# Substitutions in a minibinder against a DUF1508 protein

The target is a DUF1508 domain-containing protein from Gammaproteobacteria.

Target sequence: MFEIYKDRSGKSRFRLRARNGEIICASQGYVSRSGCMKGIKSLAKNSASKDSFDAKQNRAGKWSFNVRAANNKVIATSQSYADKASMNRGIKSIMTNAPKLKIK

Starting binder: DEEGMSEEDQLNFDFFTGFVGELSPEKRERLRRLFRENPEILDKAKELAIRHPEEGDPEELIEKANFTPEEREELLRILRAQ

All structures and outcomes described here are computed predictions, plausible but untested by experiment.

## Trial 1: E54S

Per the model, E54S appears to be neutral for binding. In the starting design, binder loop residue E54 rests against target Y5 and forms a salt bridge with target R15. Serine trades both for a backbone hydrogen bond to target R8, which suggests that the salt bridge is dispensable. The starting design remains the incumbent.

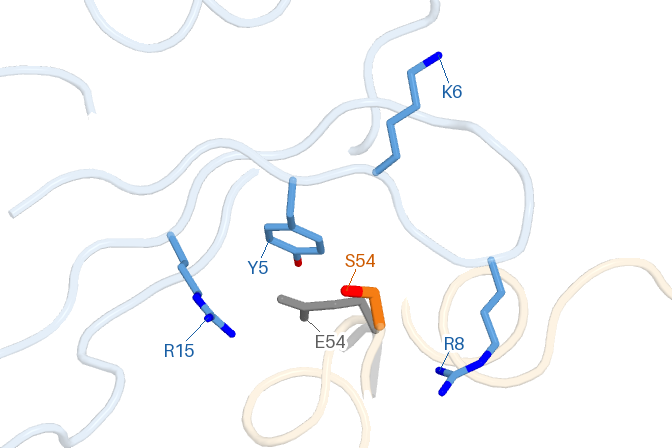
E54S, with the old side chain in gray, the new one in orange, and target Y5, K6, R8 and R15 in blue. These views use one predicted model apiece and draw its polar contacts as dashes; a bond that most other predictions lack is treated as absent in the text.

## Trial 2: L11F+E47D

Should L11F+E47D be adopted, the target is predicted to be held more tightly. In binder helix 1, L11 touches target V74 and T77, while the broader phenylalanine also reaches S27, Q28, I75 and A76. In helix 3, the shorter D47 loses a salt bridge to target K62 but adds a hydrogen bond to the backbone of target S80. Either change could explain the gain, and both are carried forward.

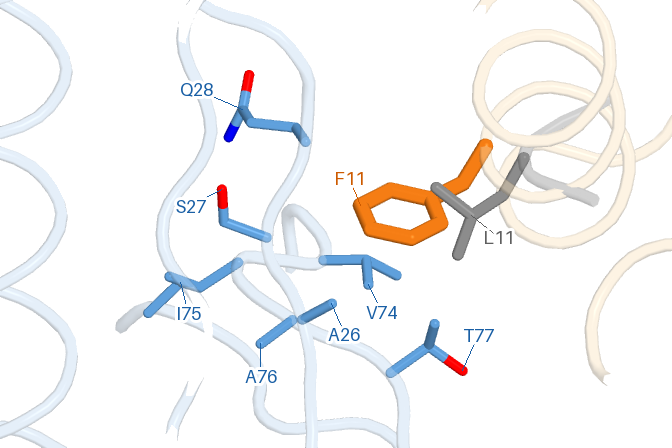
L11F beside target S27, Q28 and V74 through T77.

## Trial 3: N12Q+G21Q

For the N12Q+G21Q variant, predicted affinity declines sharply. Position 12 in helix 1 only grazes target T77 with either side chain. Loop residue Q21 leans on target R8 and bonds to its backbone, but binder G18 loses its own backbone bond there. Links from binder D9 and D14 to target R59 and R13 also break. Glycine may permit a loop shape that glutamine disturbs, though N12Q could also be responsible.

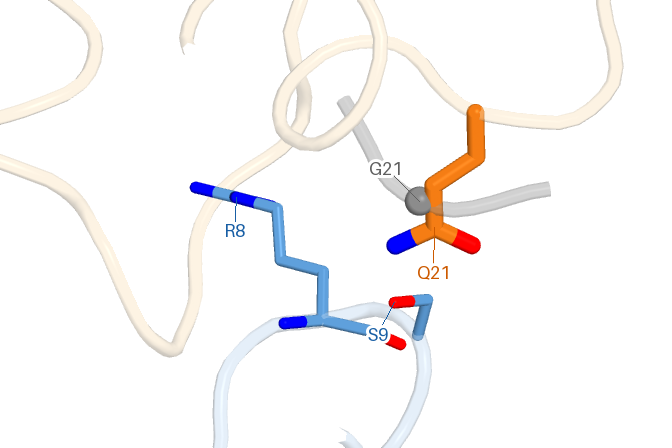
G21Q beside target R8 and S9.

## Trial 4: D43E+H52F

D43E+H52F appears to leave modelled binding about the same, so the incumbent stays. In helix 3, E43 keeps the salt bridge to target R59 but loses the hydrogen bond to its backbone. Loop residue F52 gives up a backbone bond to target R8. Preserving the charge at 43 may matter more than either bond.

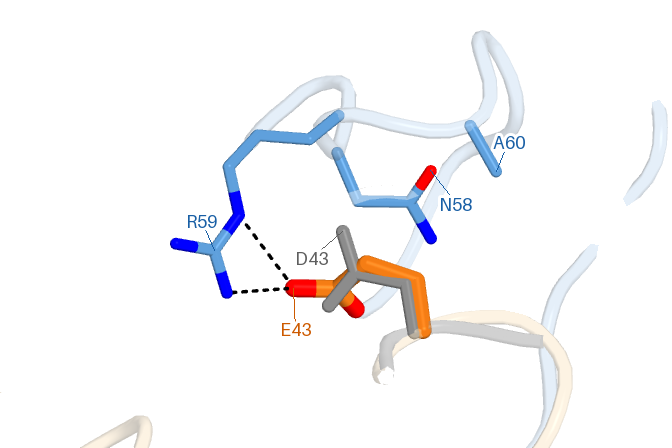
D43E beside target N58, R59 and A60.

## Trial 5: F19L+E54I

With F19L+E54I, the target is expected to be held more weakly. In helix 1, L19 retains a backbone bond to target R8 but lacks the ring's packing against it. I54 exchanges target Y5 and R15 for D7 and R8. Since serine was tolerated at 54, the lost salt bridge is a less likely cause than the missing ring or a hydrophobic group among charges.

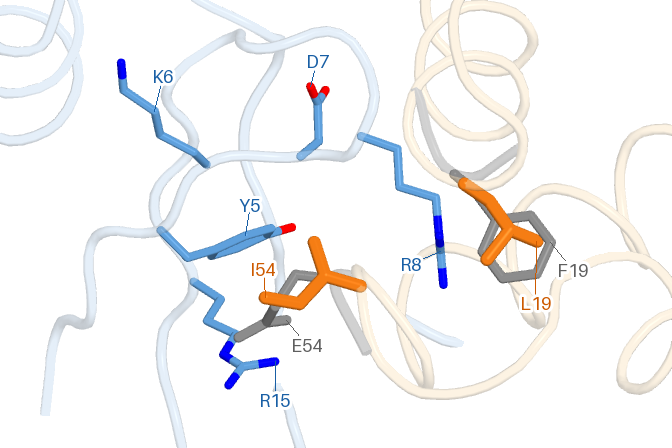
F19L+E54I with target Y5, D7, R8 and R15.

## Trial 6: D57T+L61V

For the D57T+L61V variant, computed affinity improves. Loop residue T57 only brushes target R8, and V61 in helix 4 makes no lasting contact, so the effect is probably indirect. Elsewhere, binder R51 gains contacts with target Q79 and S80, and binder P53 meets target I23. Both substitutions join the incumbent.

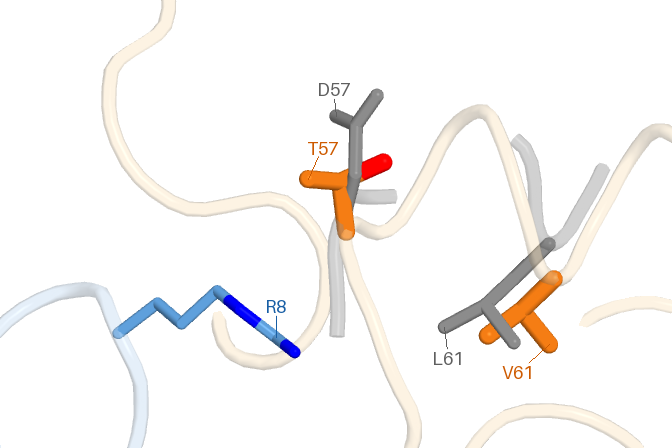
D57T+L61V with target R8.

## Trial 7: E7Q

Per the prediction, E7Q appears to be neutral. In the incumbent, helix 1 residue E7 lies only loosely against target R68, N72 and K73. Glutamine hydrogen-bonds to target R68 and the V74 backbone, but such bonds may merely replace those made with water. E7 is retained.

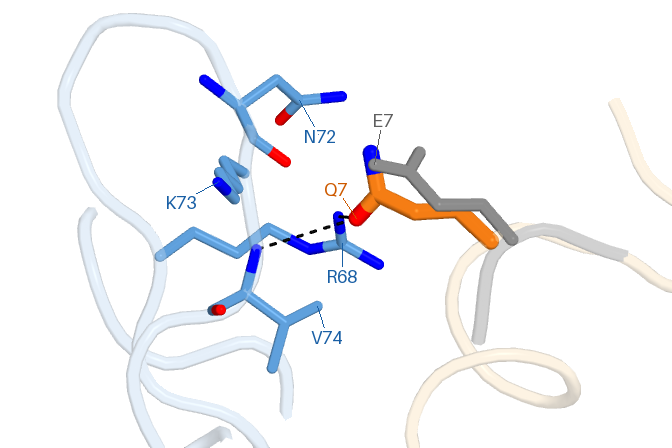
E7Q beside target R68, N72, K73 and V74.

## Trial 8: I50Y+E54F

Should I50Y+E54F be adopted, a much weaker hold is predicted. In helix 3, I50 nestles against target I23 and T77 through Q79. Tyrosine reaches further, bonding to the target backbone at I23 through C25 and at Q79. F54 swaps the salt bridge with target R15 for packing against Y5, D7 and R8. The added contacts do not explain the decline, though fitting in the bulky rings may strain the interface.

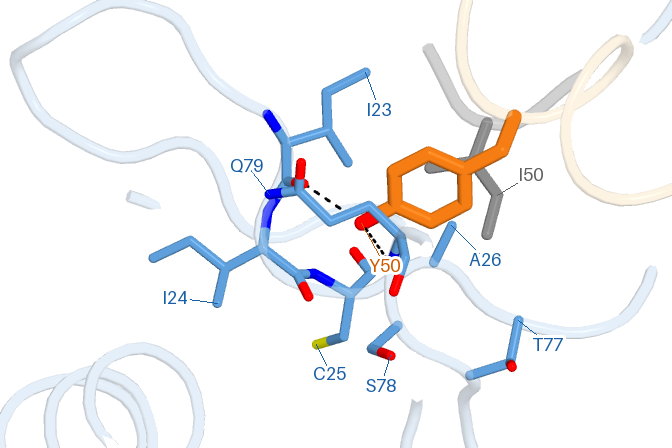
I50Y amid target I23 through A26 and T77 through Q79.

## Trial 9: I50L+G56I

For the I50L+G56I variant, modelled affinity declines. L50 keeps isoleucine's partners and adds target C25 and A26, while loop residue I56 preserves the backbone bond to target R8. No lost contact accounts for the result. A branched residue may fit poorly where glycine lets the loop turn, or leucine's shape may suit position 50 less well.

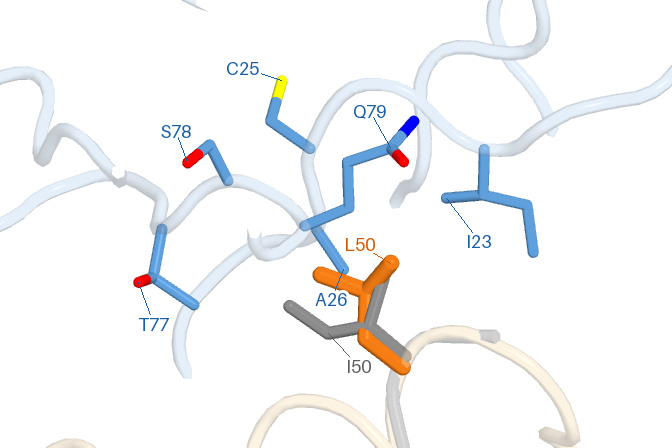
I50L amid target I23, C25, A26 and T77 through Q79.

## Trial 10: D1S

Per the model, D1S appears to boost binding. Neither residue at the binder's N-terminus touches the target steadily, so the contacts offer no explanation. Removing a negative charge might act at a distance or alter the chain's end. S1 is carried forward.

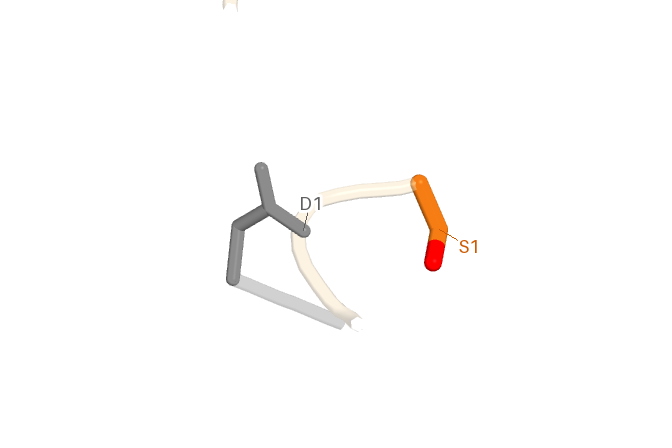
D1S, with the old binder laid onto the new pose and no target residue close enough to draw.

## Trial 11: E7H+D47H

With E7H+D47H, the target is predicted to be held far more weakly. In the current incumbent, E7 forms a salt bridge with target R68, whereas H7 finds no stable partner. H47 lies against target Q79 and S80, but both it and binder R51 lose their bonds to the S80 backbone. Because E7Q was tolerated earlier, disruption around S80 seems the likelier cause, though neither histidine is tested alone.

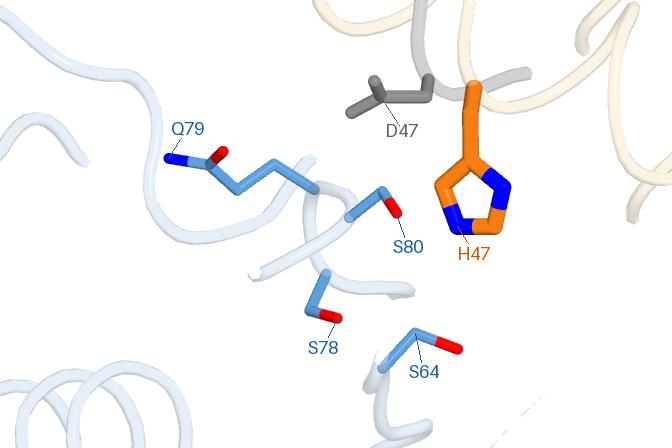
D47H beside target S64, S78, Q79 and S80.

## Trial 12: F11L+G18S

For the F11L+G18S variant, predicted affinity falls. Of the broad target patch under F11, leucine reaches only V74. In helix 1, S18 keeps the backbone bond to target R8 and adds contacts with D7 and R13. The result agrees with trial 2 in suggesting that the ring helps, although both trials involve a second substitution.

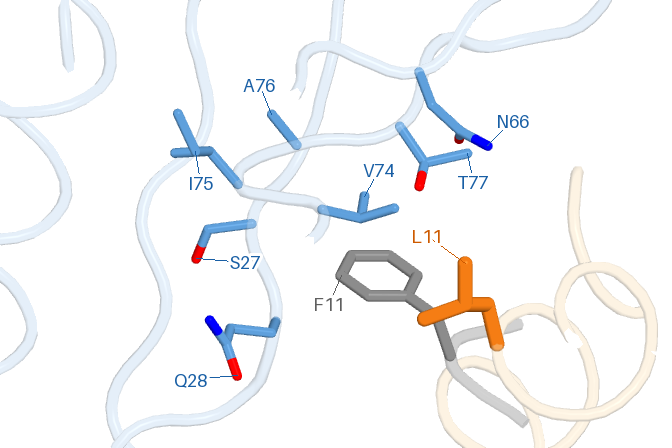
F11L beside target S27, Q28 and V74 through T77.

## Trial 13: E8H+D43L

In the model, E8H+D43L appears to compromise binding. In helix 1, H8 removes a negative charge close to target D54 but sacrifices the salt bridge to target K56. L43 still touches target N58 but loses every link to R59. Relieving the repulsion apparently does not repay the lost charge pairs.

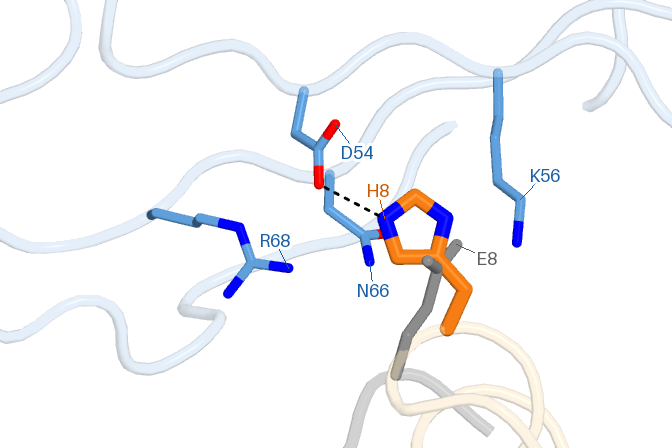
E8H beside target D54, K56, N66 and R68.

## Trial 14: D14E+E40R

Should D14E+E40R be adopted, the target is expected to be held about equally tightly. In helix 1, E14 preserves the backbone bond to target R13. In helix 3, R40 rests against target R59 and A60 as glutamate does, suggesting that this contact depends little on charge. The incumbent stands.

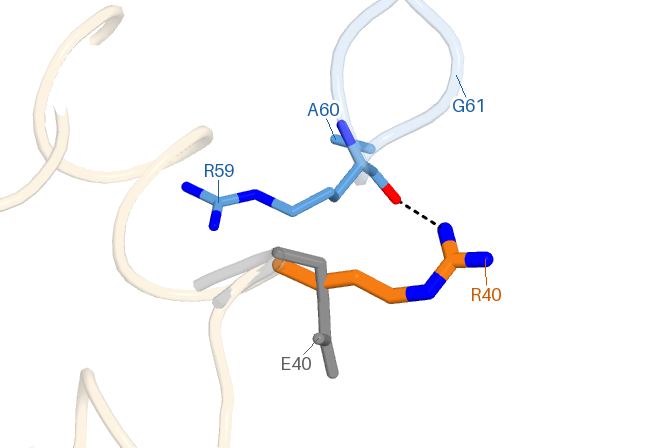
E40R beside target R59, A60 and G61.

## Trial 15: F15E+P39Y

For the F15E+P39Y variant, computed affinity drops steeply. In helix 1, F15 sits against target R13 and A26, whereas glutamate meets S64, N66 and T77 instead. In helix 3, Y39 extends proline's contact with target R59 to N58 and A60, while binder D43 loses part of its grip there. Placing a charge at a packing site and crowding D43 are both plausible costs.

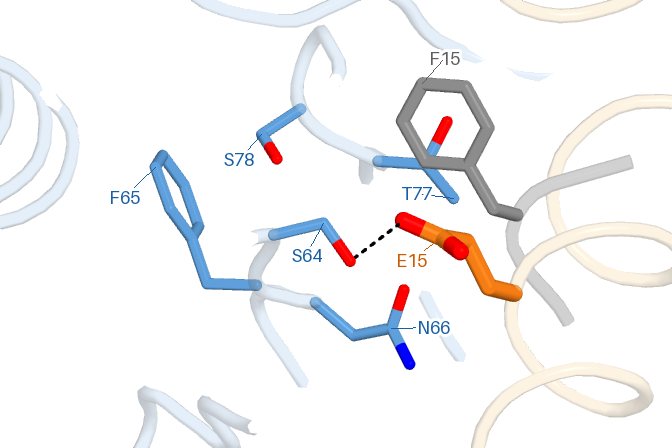
F15E near target S64, N66 and T77, with the old binder laid onto the new pose.

## Trial 16: D9L+D47N

Per the prediction, D9L+D47N appears to compromise binding severely. Leucine at 9, in helix 1, removes a salt bridge to target R59 and makes no lasting contact in return. N47 still hydrogen-bonds to target S80 but no longer packs against it. Removing two acids may weaken attraction to this basic surface, and the incumbent is kept.

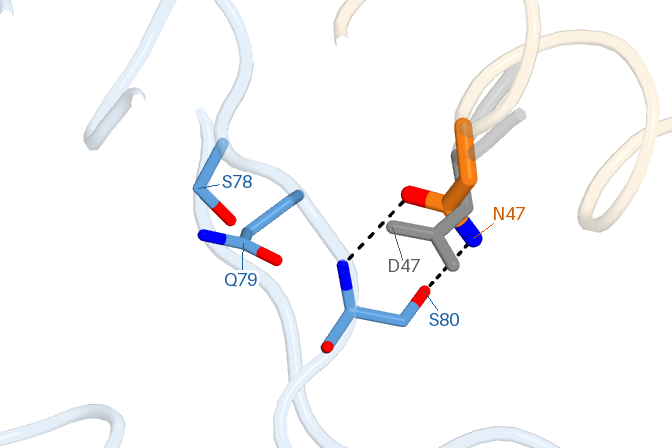
D47N beside target S78, Q79 and S80.

## The resulting design

The best design carries D1S+L11F+E47D+D57T+L61V and is predicted to bind far better than the starting one, with a confidently modelled interface.

Final sequence: SEEGMSEEDQFNFDFFTGFVGELSPEKRERLRRLFRENPEILDKAKDLAIRHPEEGTPEEVIEKANFTPEEREELLRILRAQ

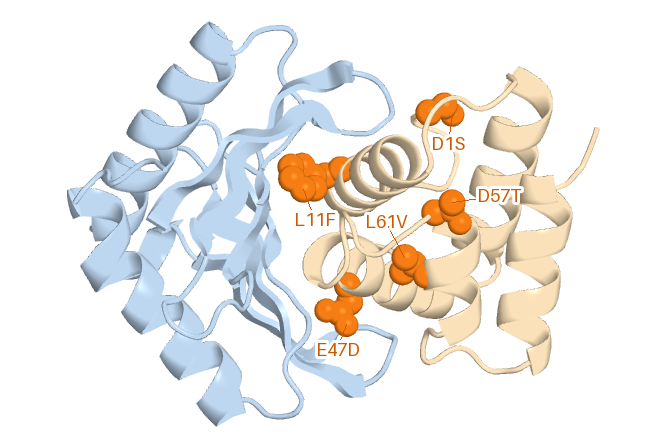
The whole final complex, with the target in pale blue, the binder in pale orange and the substituted side chains as orange spheres.

## What this target wants from a binder

The predictions favor hydrophobic packing against the target's strands, with phenylalanine at binder positions 11 and 15 and isoleucine at 50. Around these, they favor acids facing basic residues: binder E8 with target K56, and binder D9 and D43 with target R59. Binder K46, a short acid at 47, and R51 hydrogen-bond along target T77 through S80. Glycines at 18 and 56 offer backbone bonds to target R8.

Binder positions 7, 14, 40 and 54 tolerate the polar substitutions E7Q, D14E, E40R and E54S. Gains can also come from residues with little or no target contact, as with S1 and the T57 and V61 pair.

The predictions argue against replacing the interface glycines, stripping the acids at 8, 9, 43 and 47, or putting bulky rings at 47 and 50. Most of this evidence comes from paired substitutions, so the preferences at single positions remain inferences.